The target is a methyl-accepting transducer domain-containing protein from an Omnitrophica bacterium.

Target sequence: MEKINKIVEGANLSAKGIQELKDSSKEIGDIVTTITSFVDQTNLLSLNAAIETARAGEAGRGFAVVAEEVRKLPDGSAHAAYRISQLVSKIISEIDKSVNLVISERQ

Starting minibinder sequence: MEEEIAAIERALARIQERVDDVQDALDDFDDASRSRRGPPRWQRRLARALRRKLAAVNDQIRLLREYLRRIRRRNQ

Predicted structure:
């Protein structure tokens, strides 16, 4: 009786922890979307900076280094953001499978 | 799962590196502008918009790292 109660209690604590991870995974999707959206919005900023720097000629030289670094940001960051999105989706799927398995074991 | 978390952390570090490069360039721009009458209004607006977006990305990276730490603790 005592051993069965401890096993049941351990299983319930594990299920609660996994369910909390599943509940927060929707918030993580929003975080990844925000990071991805930042990379996309930076593309627009880099284009604007490049156009204004070219149009300003001599007056634009002081900002040219910033415009160049902003231009580089999407090239490296877009790939990383895409990879993060794929990996987060995989983690969320694994959590969802774990929740379904734990629920089955309790029934 | 640990393999996926490590891969996400490496990808976040790459984004952080790009953010830091832009921040350094903005800091250099601010320093150079002090020796002049001040930058044109369009440059000030772009620099401000960039700093806001960089701050927002840093906040989101922090939140994702916190989530990854929670996953890591529950899998231990």
């Amino acid at each position: 009786m005592e051993k069965i109660n401890k096993i049941v209690e351990g299983a319930n604590l594990s299920a609660k922890g996994i369910q909390e991870l599943k509940d927060s995974s929707k918030e993580i999707g929003d975080i990844v979307t925000t990071i991805t959206s930042f990379v996309d919005q930076t593309n627009l900023l880099s284009l604007n900076a490049a156009i204004e720097t070219a149009r300003a000629g001599e007056a634009g030289r002081g900002f040219a280094v910033v415009a160049e670094e902003v231009r580089k940001l999407p090239d490296g960051s877009a790939h990383a953001a895409y990879r993060i999105s794929q990996l987060v989706s995989k983690i969320i799927s694994e959590i969802d499978k774990s929740v379904n398995l734990v629920i089955s074991e309790r029934q | 799962m640990e393999e996926e978390i490590a891969a996400i952390e490496r990808a976040l570090a790459r984004i952080q590196e790009r953010v830091d490069d832009v921040q350094d360039a903005l800091d250099d721009f601010d320093d150079a502008s002090r020796s002049r009458r001040g930058p044109p209004r369009w440059q000030r607006r772009l620099a401000r918009a960039l700093r806001r977006k960089l701050a927002a990305v840093n906040d989101q990276i922090r939140l994702l790292r916190e989530y990854l730490r929670r996953i890591r603790r529950r899998n231990q």

All structures and outcomes described here are computed predictions, plausible but untested by experiment.

The first variant carries p.Ala11Asp in binder helix 1, where alanine rests against target Ala80 and Ile84. From what the model says, the swap likely diminishes binding relative to the starting design. No reliable bound arrangement emerges, probably because a carboxylate is costly to bury against these nonpolar residues. Ala11 stays.

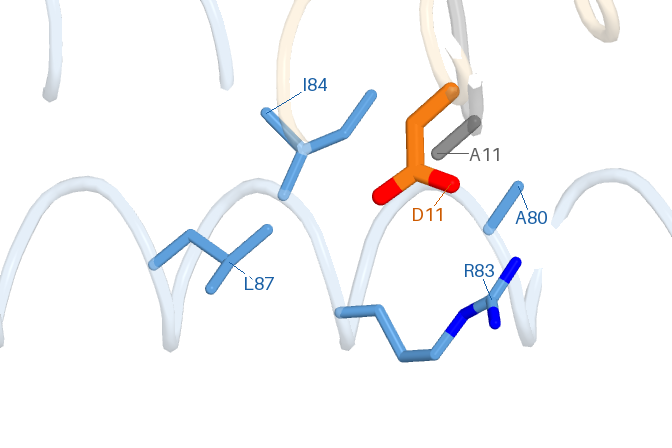
The p.Ala11Asp swap, with the old side chain in gray, the new one in orange, and target Ala80, Arg83, Ile84 and Leu87 in blue. Dashes in these pictures mark polar contacts in a single prediction; the description keeps to bonds found in a majority of the models.

In p.Ile8Lys + p.Lys53Glu, both binder helices change. Ile8 in helix 1 touches target Ile84, Leu87 and Val88, while Lys53 in helix 2 lies against target Phe38 and Leu45 and hydrogen-bonds to Gln41. Once both swaps are in the sequence, affinity is expected to be lower, and they are dropped. The binder's placement becomes uncertain. Either a charge in the hydrophobic patch or the loss of lysine's long reach could be responsible.

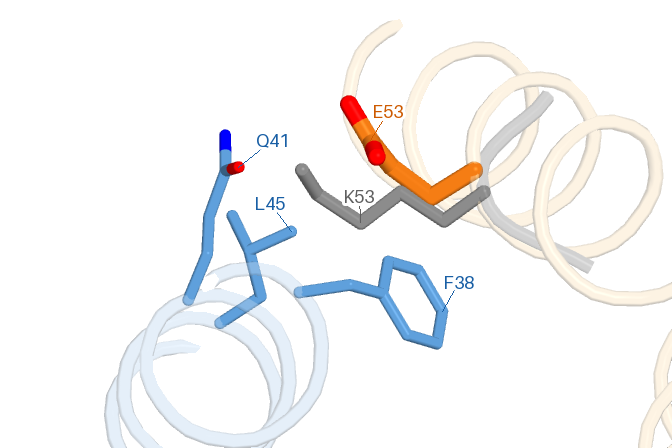
The p.Lys53Glu swap beside target Phe38, Gln41 and Leu45.

The next variant combines p.Ile8Arg + p.Trp42Arg + p.Arg74Ala. Binder Ile8 occupies the same hydrophobic patch; in helix 2, Trp42 touches target Glu52, and Arg74 meets target Gly17 and Leu21 and forms a salt bridge with Glu20. For this variant, predicted affinity declines, so the starting design stands. No dependable complex is obtained. A second setback with a positive charge at binder position 8 suggests a nonpolar preference, although neither variant isolates it.

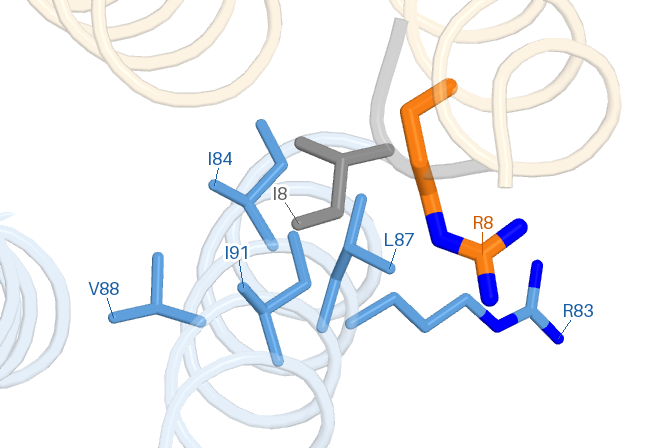
The p.Ile8Arg swap near target Ile84, Leu87, Val88 and Ile91.

The pair p.Pro40Thr + p.Arg74Leu replaces a binder loop proline that has no consistent target contact and the arginine paired with target Glu20. Compared with the starting design, it is predicted to enhance affinity greatly, and it becomes the best design so far. Thr40 hydrogen-bonds to target Glu52, while Leu74 gives up the salt bridge but still touches target Gly17 and Leu21. The new hydroxyl and the nonpolar pairing of leucines may both help, but their shares cannot be separated.

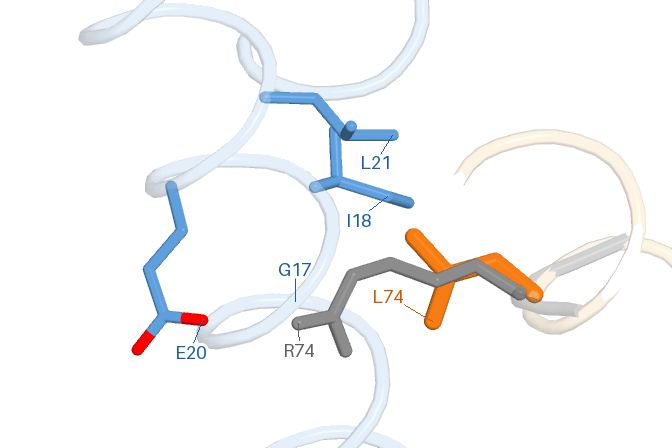
The p.Arg74Leu swap with target Gly17, Ile18, Glu20 and Leu21.

On this background comes p.Ile15Leu + p.Tyr67Phe. Binder Ile15 in helix 1 contacts target Ala80 and Ala81; Tyr67 in helix 2 lies along target Leu21, Ser24 and Ile28 and hydrogen-bonds to the Leu21 backbone. In the presence of these swaps, modelled binding appears sharply diminished, and neither is kept. The binder has no well-defined placement. Although both swaps are conservative, altered branching at position 15 or the missing hydroxyl at 67 could spoil the fit.

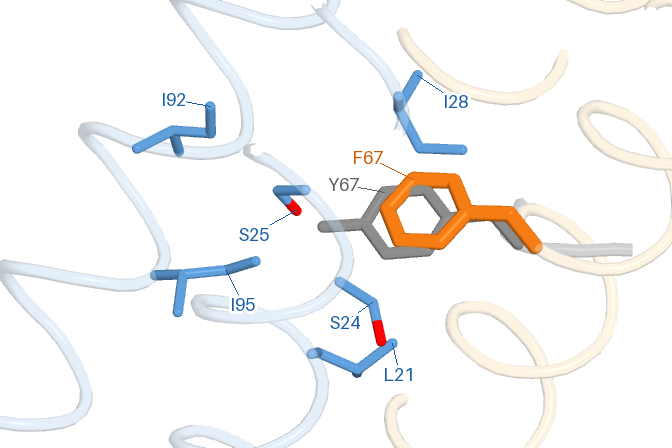
The p.Tyr67Phe swap near target Leu21, Ser24, Ser25 and Ile28.

The swap p.Ala11Asp is then applied to the best design so far, whose alanine still faces target Ala80 and Ile84. According to the model, it likely weakens binding severely and is discarded. Again no reliable complex forms, supporting the inference that this close, nonpolar contact accommodates a charge poorly.

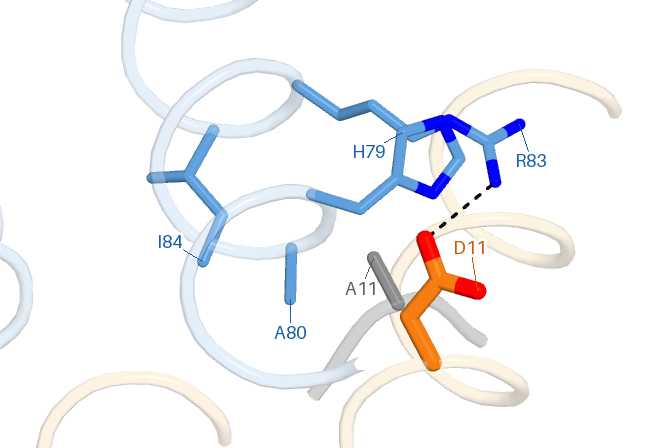
The p.Ala11Asp swap among target His79, Ala80, Arg83 and Ile84.

Near the start of binder helix 1, p.Glu4Leu replaces a glutamate that touches target Leu87, Lys90 and Ile91, forming a salt bridge with Lys90 but also sitting near the like-charged Glu94. With leucine in the sequence, affinity is expected to be higher, and the swap is carried forward. Leu4 lies against target Lys90 and Ile91, and binder Ala7 gains contact with target Leu87. Nonpolar packing and relief from repulsion plausibly outweigh the lost salt bridge.

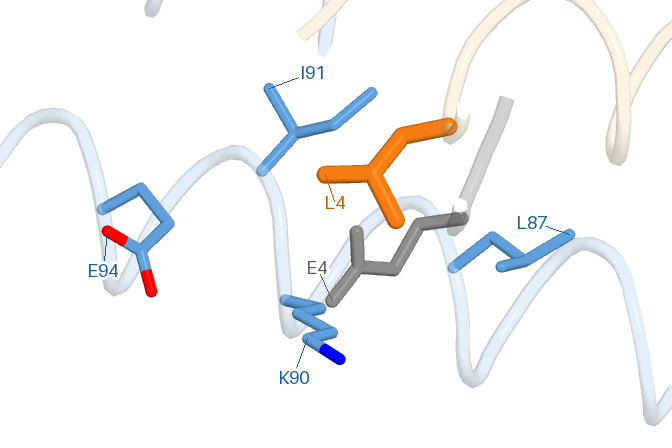
The p.Glu4Leu swap with target Leu87, Lys90, Ile91 and Glu94.

The variant p.Leu4Ser + p.Phe29Glu + p.Leu68Phe alters that new leucine, along with binder Phe29 in helix 1, which covers target Gly62 and Phe63, and Leu68 in helix 2, which touches target Ile28. Its predicted affinity declines steeply, and it is set aside. The complex is too uncertain to assign new contacts. Two hydrophobic side chains become polar and a third grows bulkier, any of which could contribute.

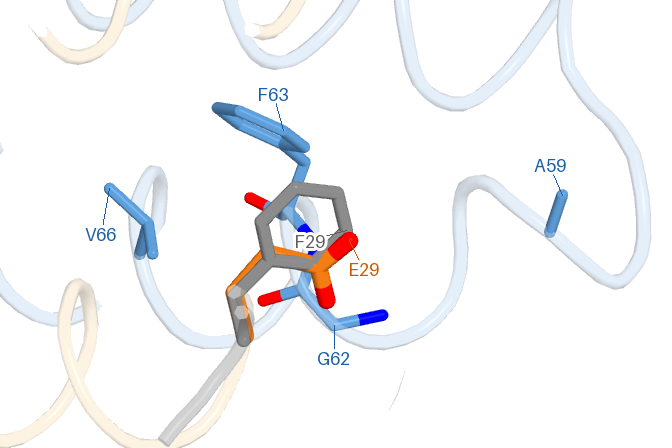
The p.Phe29Glu swap near target Ala59, Gly62, Phe63 and Val66.

At the end of binder helix 2, p.Leu74Ala shortens a side chain now resting on target Glu20 and Leu21. Compared with the best design so far, it is predicted to reduce affinity, so Leu74 stays. Alanine still reaches target Leu21 but not Glu20, and several distant contacts shift. The larger leucine probably covers this part of the target more fully.

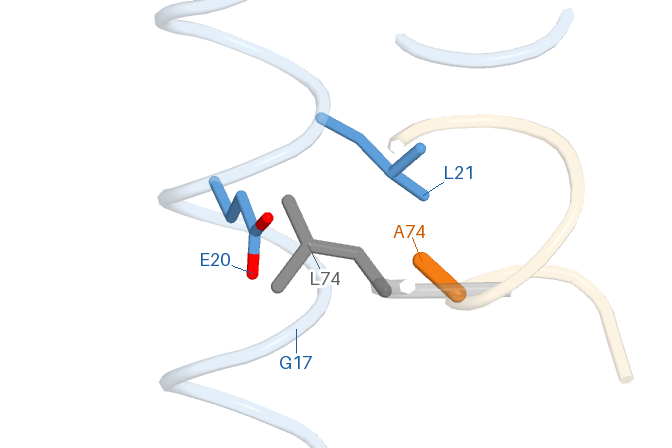
The p.Leu74Ala swap beside target Gly17, Glu20 and Leu21.

In p.Ala25Glu + p.Val57Ile, the original helix 1 alanine sits against target Val65 and Val66, and the helix 2 valine against target Phe38. With both swaps present, modelled binding appears greatly diminished, and the pair is dropped. Both positions keep their partners, while Glu25 adds target Glu69 and Ile57 adds target Val39. Crowding a carboxylate against two valines and another glutamate is the likelier cause, though it is not tested alone.

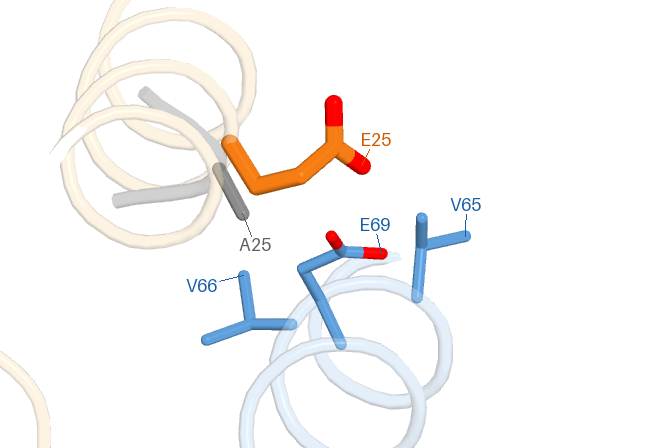
The p.Ala25Glu swap with target Val65, Val66 and Glu69.

The single swap p.Tyr67Glu replaces the helix 2 tyrosine, which at this stage contacts target Ser24, Glu27, Ile28 and Ile31. The model indicates that it likely enhances binding, and it is adopted. Glu67 hydrogen-bonds to target Ser24 and still lies against Glu27 and Ile28. An aromatic ring therefore seems unnecessary here. A hydrogen-bonding group may matter more, which would also fit the earlier variant containing phenylalanine.

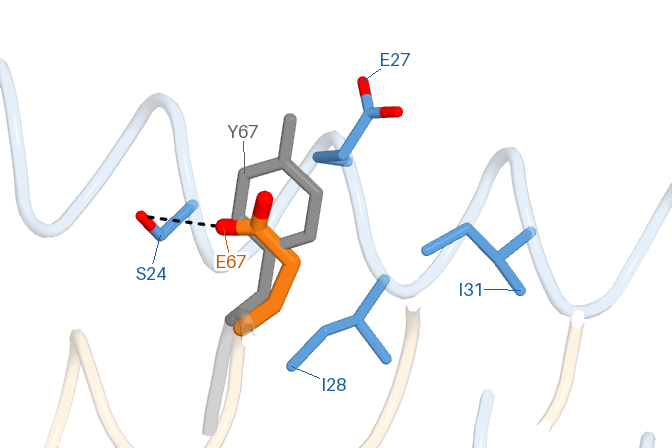
The p.Tyr67Glu swap among target Ser24, Glu27, Ile28 and Ile31.

Next is p.Met1Val + p.Ala47Ser + p.Ala49Lys. The binder's terminal Met1 touches target Ile91; in helix 2, Ala47 grazes target Phe63 and Ala49 meets target Leu45. Once these swaps are made, affinity is expected to be lower, and none is retained. Val1 has no lasting contact, whereas Ser47 and Lys49 keep their predecessors' partners. Losing methionine's reach may explain the result, but the added polarity in helix 2 could also contribute.

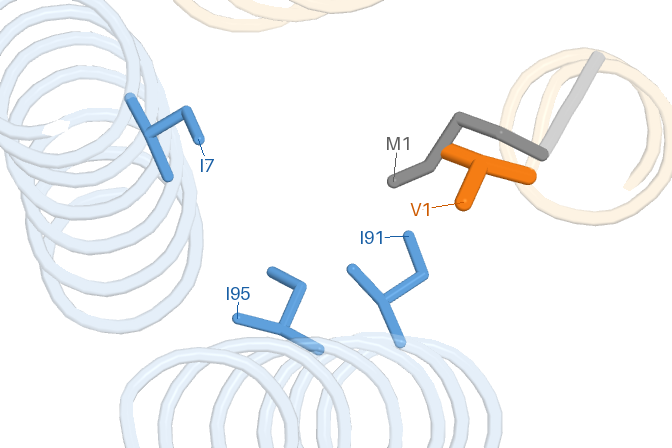
The p.Met1Val swap with target Ile7, Ile91 and Ile95.

The combination p.Trp42Arg + p.Ala56Leu + p.Val57Ile lies wholly in binder helix 2. Trp42 now contacts target Asn48, Ala49 and Glu52, while binder Ala56 and Val57 both touch target Phe38. For this variant, predicted affinity improves, and all three swaps are carried forward. Leu56 and Ile57 press against target Phe38, with Ile57 also reaching target Val39. Arg42 touches target Glu52 but sits near the like-charged Arg55. Fuller hydrophobic cover of Phe38 is a plausible reason, although no swap is isolated. Arg42 and Ile57 each appeared in a rejected variant, so a combination's outcome need not apply to every member.

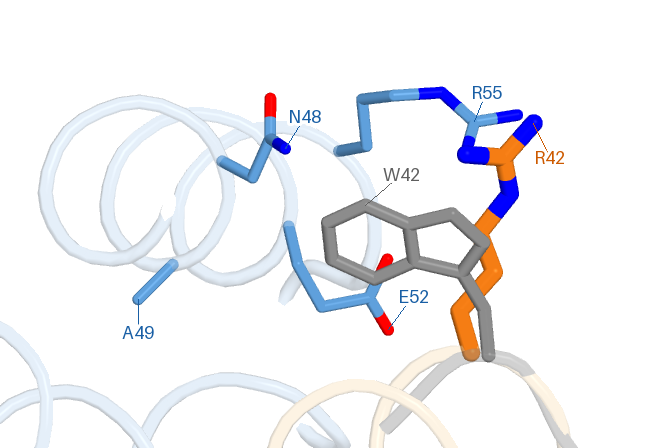
The p.Trp42Arg swap near target Asn48, Ala49, Glu52 and Arg55.

In binder helix 1, p.Arg18Gln + p.Leu26Tyr replaces an arginine that only brushes target Lys72, Leu73 and Ser77 and a leucine seated on target Val66. Against the best design so far, the pair is predicted to reduce affinity and is not kept. Gln18 touches target Gly76 and hydrogen-bonds to the backbone and side chain of Ser77, but Tyr26 scarcely meets target Val66. The new hydrogen bonds may not repay the lost nonpolar packing.

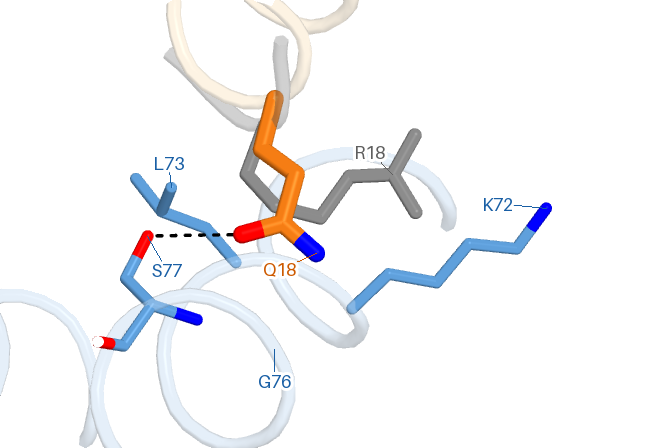
The p.Arg18Gln swap beside target Lys72, Leu73, Gly76 and Ser77.

The swap p.Leu50Val trims a binder helix 2 residue that contacts target Leu45 and Val70. In its presence, modelled binding appears essentially unaffected, and Leu50 is retained. Valine reaches the same partners, suggesting that this site tolerates a somewhat smaller hydrophobic side chain.

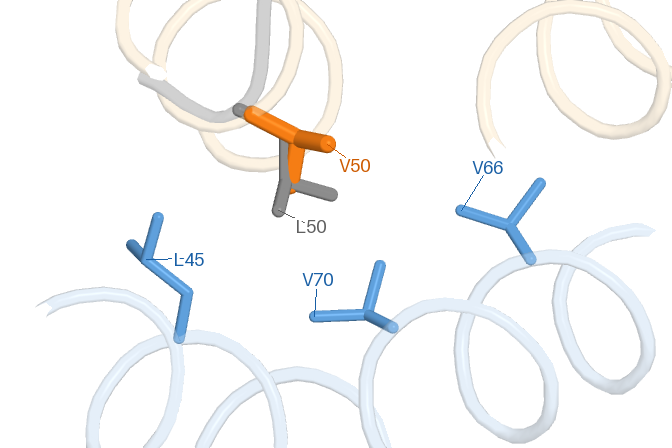
The p.Leu50Val swap with target Leu45, Val66 and Val70.

The variant p.Asp21Asn + p.Leu54Tyr + p.Leu56Val spans both binder helices. Asp21 in helix 1 lies near the like-charged target Glu69; in helix 2, Leu54 skims target Leu73 and Leu56 rests on target Phe38. From what the model says, the combination likely diminishes binding greatly, and it is rejected. Asn21 contacts target Glu69 and Tyr54 meets target Phe38 and Leu73, but Val56 loses regular contact, and binder Gln43 loses its hydrogen bond to the target Ala59 backbone. The bulky tyrosine or the shorter valine may outweigh any relief of repulsion.

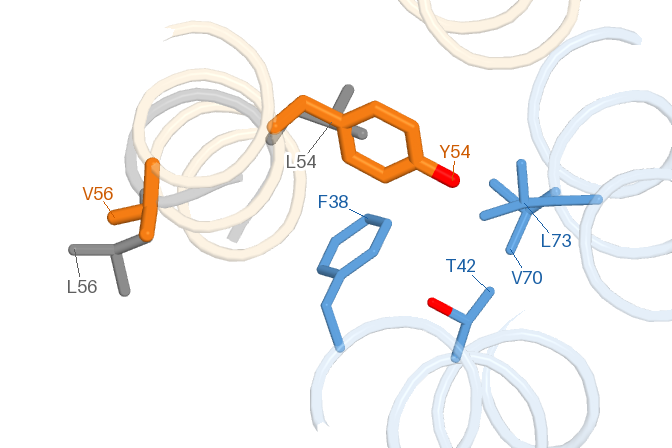
The p.Leu54Tyr + p.Leu56Val swaps near target Phe38, Thr42, Val70 and Leu73.

In p.Val22Arg + p.Leu68Ile, the original helix 1 valine touches target Glu69 and Val70, and the helix 2 leucine touches target Ile28. With these swaps in the sequence, affinity is expected to be much lower, and both are dropped. Arg22 forms a salt bridge and a backbone hydrogen bond with target Glu69 and trades Val70 for Leu73, while Ile68 hardly reaches target Ile28. The new charge pair apparently cannot compensate for disturbed hydrophobic packing at one or both sites.

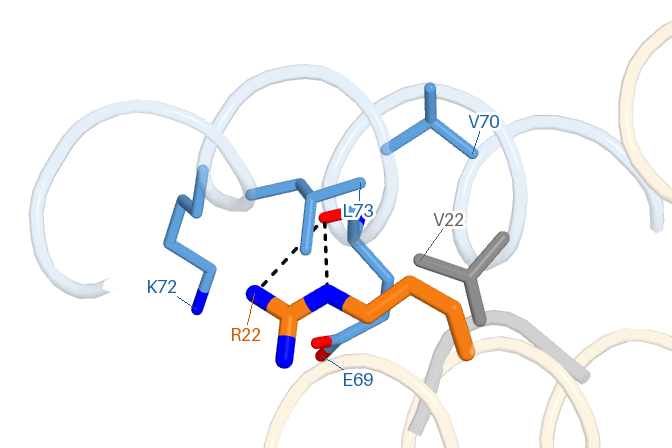
The p.Val22Arg swap beside target Glu69, Val70, Lys72 and Leu73.

The best design overall carries p.Glu4Leu + p.Pro40Thr + p.Trp42Arg + p.Ala56Leu + p.Val57Ile + p.Tyr67Glu + p.Arg74Leu. It is predicted to bind far better than the starting design, and its interface is modelled with confidence.

Final sequence: MEELIAAIERALARIQERVDDVQDALDDFDDASRSRRGPTRRQRRLARALRRKLALINDQIRLLREELRRIRRLNQ

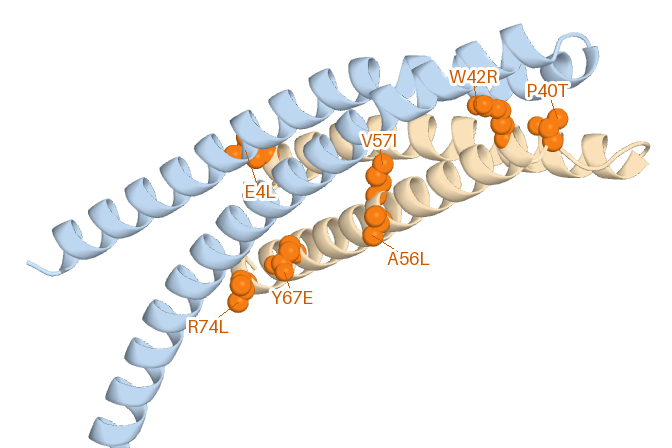
The whole final complex, with the target in pale blue, the binder in pale orange, and side chains that differ from the start as orange spheres.

Against this target, the predictions favor a long, mostly nonpolar face spread over both binder helices. On helix 1, this means leucine at position 4 against target Lys90 and Ile91, isoleucines at 8 and 15 along the target stretch from Ser77 to Leu87, and small alanines at 11 and 25. Binder Val22, Leu26 and Phe29 cover target Val70, Val66 and Phe63. On helix 2, the favored design places Leu56 and Ile57 around target Phe38, Leu68 on target Ile28 and Leu74 on target Leu21, while position 50 accepts leucine or valine. Polar residues suit sites with a hydrogen-bonding partner, as with binder Thr40, Lys53 and Glu67 opposite target Glu52, Gln41 and Ser24, respectively.

The predictions argue most directly against aspartate at binder position 11 and against shortening Leu74 to alanine. Less certainly, because the swaps come in combinations, they disfavor charges at binder positions 8, 22, 25 and 29, a side chain unable to hydrogen-bond at 67, and polar contacts gained at the expense of hydrophobic packing.